The starting design is a 93-residue helical minibinder that rests mainly on its first helix against the toxin YoeB.

Target sequence: MNITFTNDSWNEYLYWQKTDKQILKKINQLLNDIKRTPFSGIGKPEPLKFELSGCWSRRITNEHRLVYEVTEYSIVVISCKYHY

Starting binder: MTRPERNASIAIQLRILKRRLERRVPPDSQAARALSLLLAYVDRELDEDGGGFSIEDFRAYAEGPVGEAYAALRRTPEGQALERYLDKLARKQ

This is the structural model for those sequences.
Amino acid sequence: MNITFTNDSWNEYLYWQKTDKQILKKINQLLNDIKRTPFSGIGKPEPLKFELSGCWSRRITNEHRLVYEVTEYSIVVISCKYHY
Amino acid sequence: MTRPERNASIAIQLRILKRRLERRVPPDSQAARALSLLLAYVDRELDEDGGGFSIEDFRAYAEGPVGEAYAALRRTPEGQALERYLDKLARKQ
Repeated sequence: MNITFTNDSWNEYLYWQKTDKQILKKINQLLNDIKRTPFSGIGKPEPLKFELSGCWSRRITNEHRLVYEVTEYSIVVISCKYHY
Repeated sequence: MTRPERNASIAIQLRILKRRLERRVPPDSQAARALSLLLAYVDRELDEDGGGFSIEDFRAYAEGPVGEAYAALRRTPEGQALERYLDKLARKQ
């Protein structure tokens, strides 16, 4: 199963790569775990509700969430900065 | 939910809706331009003011400066989902 970034989430990933290596390390850890078990595991995986349904989140930090969608072929990273 | 948290949630919602819309329409369509402009507004406000804008401020920006592009967005399912989300957030503030 592939990892796909949107343009927005890729720019956020690059932002973390330049500014906070510990957050980047956590994002990478979460992505590896999502590939293994998309709907359970580390980071308190939660389905998003209502108009956001179809997406999932995991905690990066108190301030930031990893928001992703699972398709047949890939895990699509929607956002890796901010939280809801 | 604090105002900065609410406004950060709008940024995430806009990213999700932008992905959904751009799977169906070109990024230079009026509706896609509206989402990009709204996202730029929210990102700028979060950087400058810690997310100090109200839902009413967001809507004023959408209906004024974004204008006709926002009208095009409102005719899409993604724009209608955004309106429902904003209505929900407005009831909580």

Along helix 1, binder E5, A8, S9 and I12 meet the target's tail, Y82 to Y84. Binder Q13 and I16 lie against target L52, and R20 hydrogen-bonds to the backbone of the same loop. Binder R15, K18 and R19 form salt bridges with target E12, D8 and E69, respectively. From helix 2, L46 touches target Y82, and from helix 5, R84 pairs with target E51.

All structures and binding changes here are computed, not measured. Each step modifies the reference, meaning the best design so far.

## Step 1: R15M

Variant R15M gives predicted affinity on a par with the starting design. This helix 1 position trades its salt bridge to target E12 for packing against target S79. The charge therefore seems dispensable when another long, flexible side chain takes its place. The reference keeps R15.

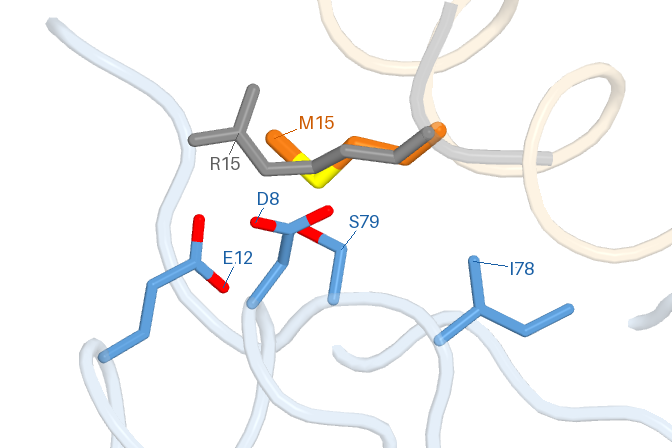
R15M near target D8, E12, I78 and S79, with the old side chain gray, the new one orange and target residues blue. Each close-up shows one of several predicted models, with close polar atoms joined by dashes; the text counts only contacts that most of the models share.

## Step 2: Q13D/R15Y/R19I

As for Q13D/R15Y/R19I, the binder ends up with worse predicted binding. The original helix 1 residues touch target L52, E12 and E69, among others, but the variant cannot be placed reliably, so its contacts are unknown. This step alone cannot assign the loss to any one replacement, and the set is dropped.

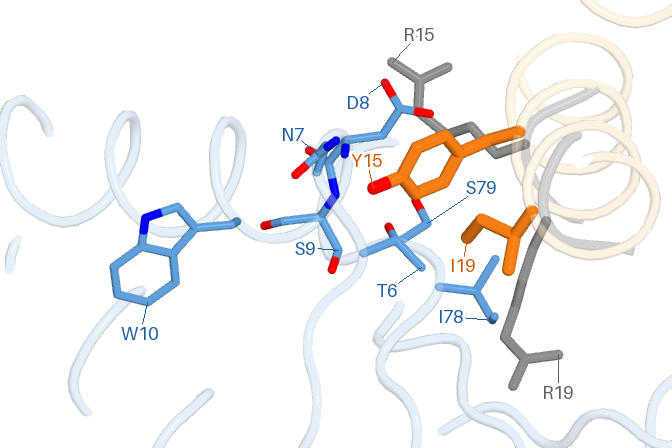
R15Y and R19I, with the variant laid onto the earlier design's pose, near target T6 to W10, I78 and S79.

## Step 3: R15Y

Carrying R15Y alone, the binder is expected to attach less firmly. Arginine reaches target E12, whereas the tyrosine variant has no dependable binding arrangement. Since methionine is tolerated, the rigid, bulky ring is a likelier cause than the missing charge. R15 stays.

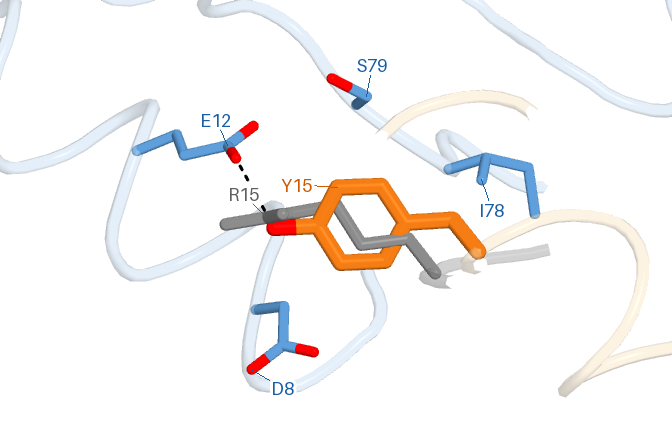
R15Y beside target D8, E12, I78 and S79.

## Step 4: R84K

Computationally, the binder carrying R84K binds comparably to the reference. The salt bridge from helix 5 to target E51 dwindles to a glancing contact with the shorter lysine, and binder I16 loses its packing on target L52. Neither shift registers in the outcome, and the reference is unchanged.

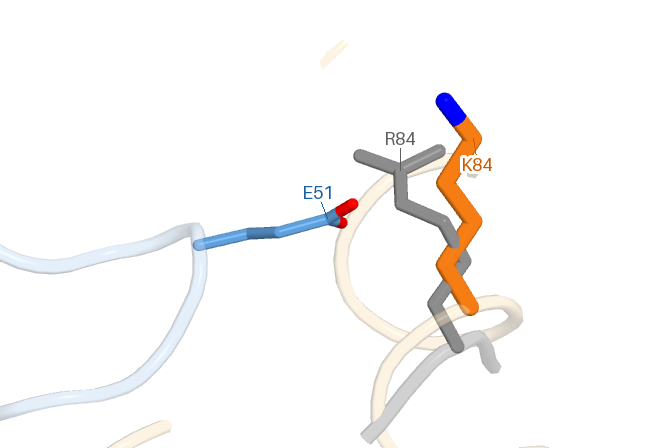
R84K beside target E51.

## Step 5: I16N

The predicted call on I16N is a large reduction in binding. In the reference, I16 sits against target L52 and C55; with asparagine, no trustworthy pose emerges. A polar amide probably makes a poor partner for this nonpolar patch, where it would have to shed water with little in return. I16 is retained.

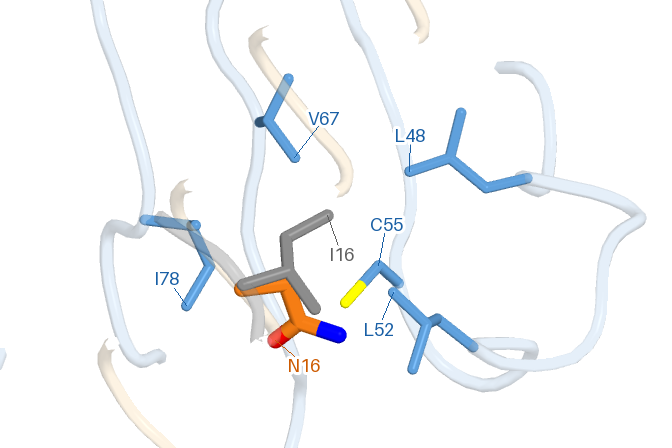
I16N among target L48, L52, C55, V67 and I78.

## Step 6: R19I

The prediction is that R19I strengthens binding greatly. Arginine pairs with target E69 and lies along target V76 and I78, while isoleucine contacts target T6. Its helix 1 neighbors adjust: R15 gains packing and a backbone hydrogen bond with target I78, R20 takes up the bridge to target E69, and K18 loses its bridge to target D8.

A compact nonpolar residue may let the helix settle better against the target's strands. R19I enters the reference. Its presence in step 2 suggests that the other replacements there masked a benefit.

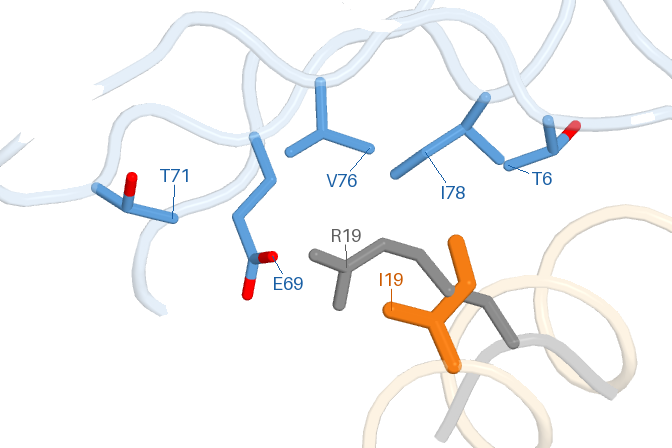
R19I near target T6, E69, T71, V76 and I78.

## Step 7: G50P

Variant G50P brings a large loss of predicted affinity. Neither residue at this binder loop position holds a stable contact with the target. Elsewhere, binder K18 regains target D8, while R15 loses its packing on that residue and its hydrogen bond to target I78. Proline may constrain the loop unfavorably, but the contacts do not clearly explain so large a drop. The reference keeps G50.

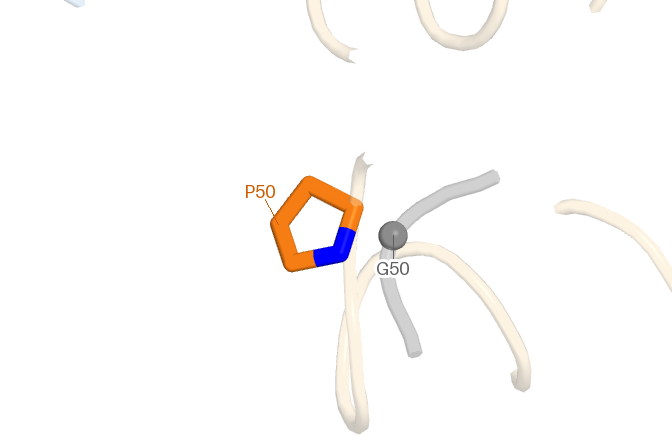
G50P in the binder loop, with no target residue close enough to be drawn.

## Step 8: R15Y with I19 in place

As for R15Y on the current reference, modelled binding ends up far worse. Here R15 packs against target D8 and I78, bridges to target E12 and hydrogen-bonds to the backbone of target I78. The tyrosine variant again lacks a reliable pose. The loss may be larger than in step 3 because arginine now does more, and the replacement is discarded.

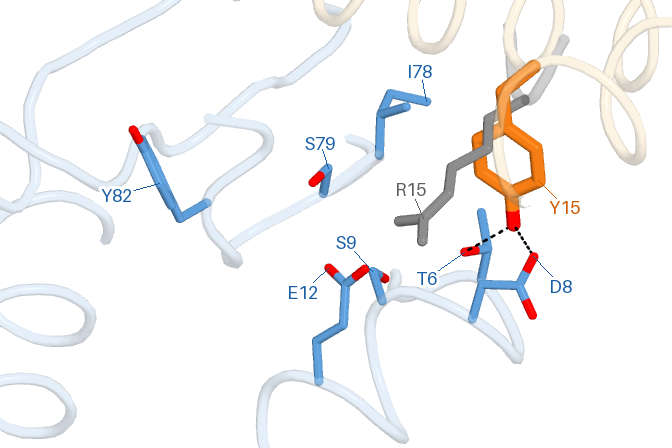
R15Y surrounded by target T6, D8, S9, E12, I78, S79 and Y82.

## Step 9: I16F

Carrying I16F, the binder is predicted to attach far less firmly. I16 now nestles among target L52, C55 and I78, and the phenylalanine variant cannot be positioned with confidence. Taken with I16N, this suggests that the site selects for size and shape as well as nonpolar character. I16 stays.

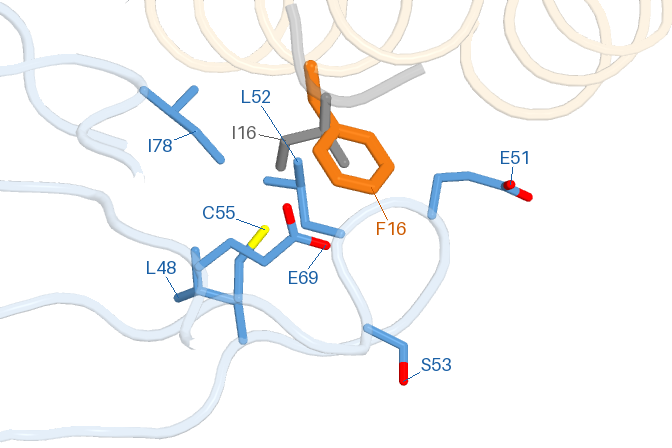
I16F among target L48, E51, L52, S53, C55, E69 and I78.

## Step 10: Q13A

Computationally, the binder carrying Q13A binds better than the reference. Alanine keeps glutamine's contact with target L52. On helix 5, binder Y85 now reaches target L52 and K88 pairs with target E51. Binder K18 recovers its bridge to target D8, although R15 gives up its contacts with target D8 and I78.

Trimming this helix 1 side chain plausibly makes room for helix 5 to close on the target loop. Q13A is carried forward.

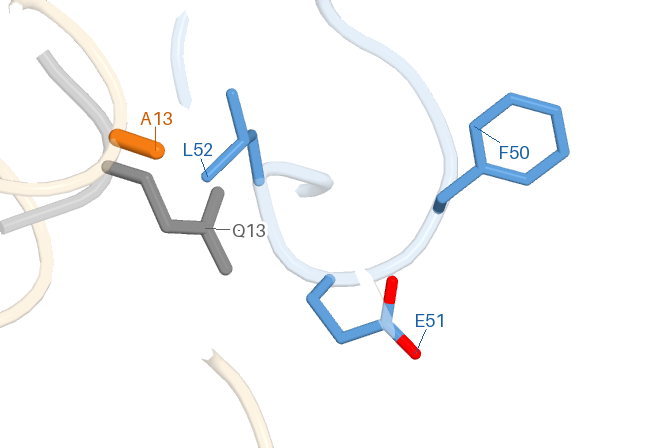
Q13A beside target F50, E51 and L52.

## Step 11: L17F

The predicted call on L17F is enhanced binding. Leucine makes no lasting target contact from this helix 1 position, whereas phenylalanine lies against target E51 and L52. The larger ring appears to span a gap to the loop, outweighing a contact lost between binder I19 and target I78. F17 joins the reference.

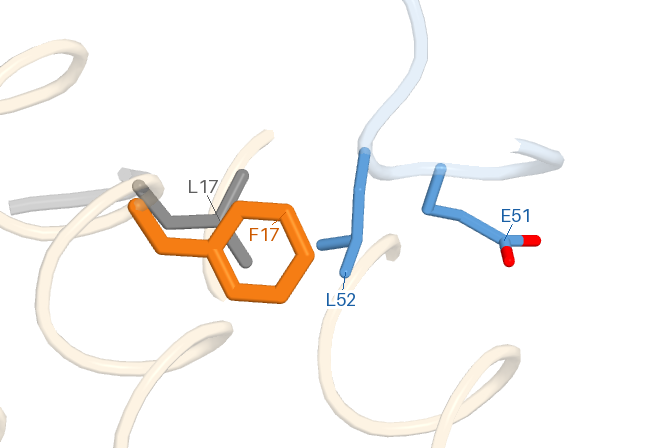
L17F beside target E51 and L52.

## Step 12: R84K with A13, F17 and I19 in place

The expectation is that R84K leaves binding essentially unchanged. Arginine both packs against target E51 and forms a salt bridge with it; lysine keeps only the packing. As in step 4, this particular bridge seems to add little. The reference retains R84.

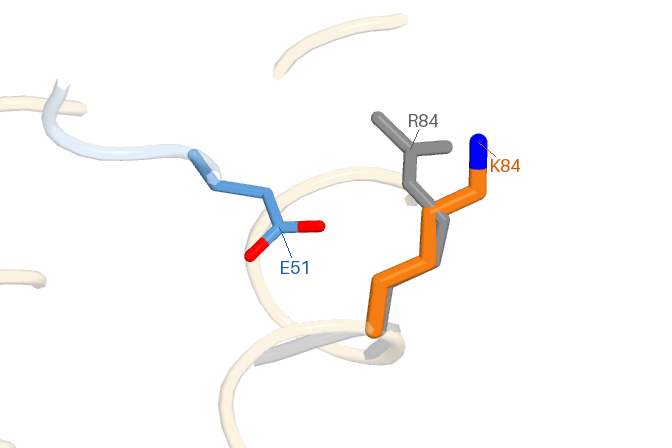
R84K next to target E51.

## Step 13: R20F

Variant R20F shows a steep fall in predicted affinity. Arginine donates hydrogen bonds to the backbone of target E51 and S53, while phenylalanine only grazes target C55 and E69. Binder D47 also loses a hydrogen bond to target Y82, though I19 regains target I78. The ring has no donor groups, so it probably leaves the target loop without an important anchor. R20 stays.

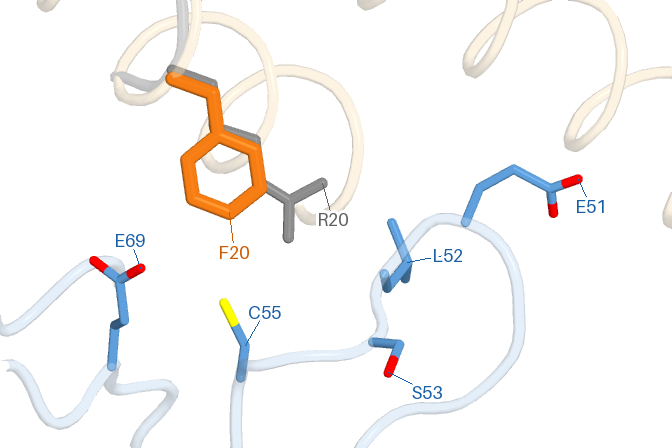
R20F near target E51, L52, S53, C55 and E69.

## Step 14: I12V

As for I12V, the binder is predicted to bind about as well as before. Both side chains reach from helix 1 to target V67. Valine preserves the branched, nonpolar shape, and the extra carbon of isoleucine seems to matter little. The reference keeps I12.

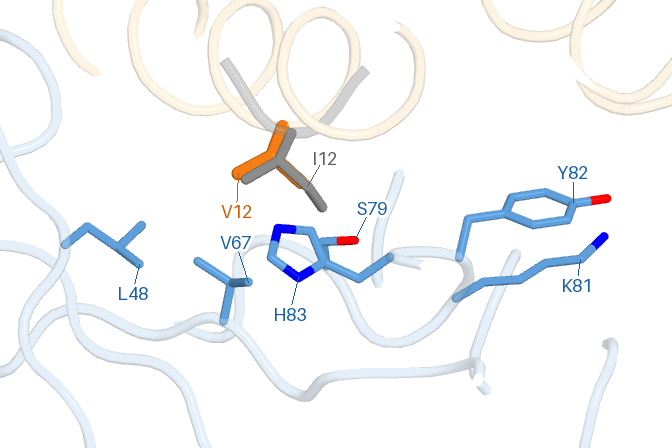
I12V among target L48, V67, S79, K81, Y82 and H83.

## Step 15: I19V/G50P/K92M

Carrying I19V/G50P/K92M, the binder is expected to attach more firmly. On helix 1, V19 meets target I78 where I19 meets target T6. Two previously unengaged positions also join the interface: binder P50 in the loop rests on target Y84, and binder M92 in helix 5 rests on target F50.

Proline and methionine both suit aromatic surfaces, but no single replacement can be credited. G50P alone is strongly unfavorable in step 7, so either its effect depends on the surrounding sequence or its companions outweigh its cost. All three are carried forward.

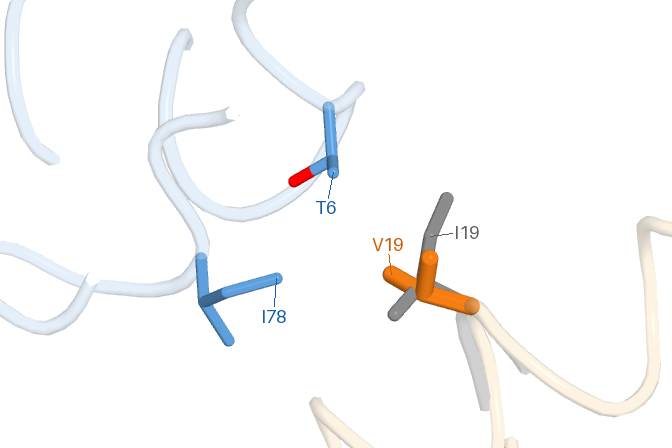
I19V near target T6 and I78.

## Step 16: L46Y

Computationally, the binder carrying L46Y binds on a level with the reference. Leucine on helix 2 only brushes target Y82, and tyrosine makes fuller contact with it. The added packing brings no evident benefit, for reasons the contacts do not reveal. L46 stays.

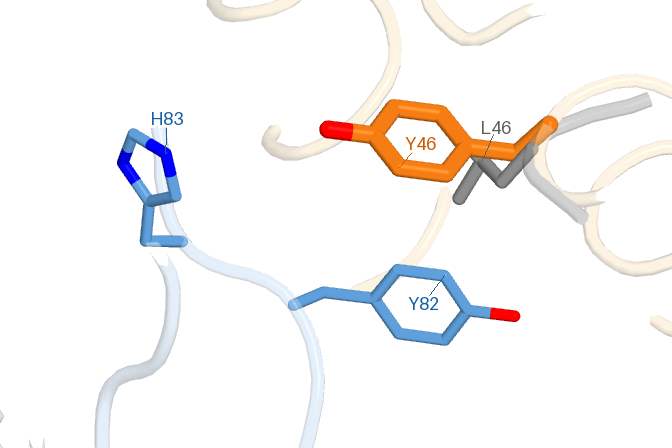
L46Y beside target Y82 and H83.

## The best design

The best of the series is the step 15 design, Q13A/L17F/R19V/G50P/K92M relative to the start. Its predicted binding is far better than that of the starting design, and its interface is modelled with confidence.

Final binder: MTRPERNASIAIALRIFKVRLERRVPPDSQAARALSLLLAYVDRELDEDPGGFSIEDFRAYAEGPVGEAYAALRRTPEGQALERYLDKLARMQ

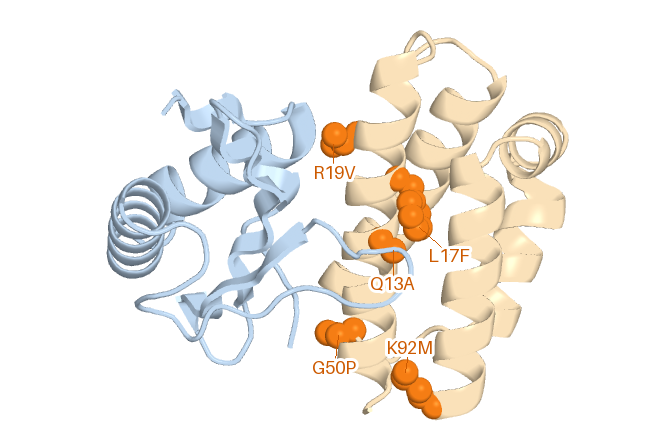
The whole final complex, with the target pale blue, the binder pale orange and side chains that differ from the start as orange spheres.

## What YoeB wants from a binder

The predictions favor a helix with compact aliphatic side chains facing target L52, C55, V67 and I78. Binder position 16 is demanding, preferring isoleucine to either a polar or an aromatic residue, while position 12 accepts isoleucine or valine. Position 19 does better with isoleucine than arginine, and holds valine in the best design.

Around the target loop from F50 to S53, they favor a small residue at binder position 13, an aromatic ring at 17 and arginine at 20 for backbone hydrogen bonds. Binder Y85, K88 and M92 cover the same loop from helix 5, and D47 and P50 meet the target's tail, though the separate worth of these contacts is unresolved.

Basic binder residues complement the target's acidic ones, yet the salt bridges from positions 15, 19 and 84 can be given up without predicted cost. The replacements to avoid, by these predictions, are tyrosine at binder position 15, asparagine or phenylalanine at 16, and phenylalanine at 20. Proline at 50 calls for caution, since it fares well only in a combination where it reaches target Y84.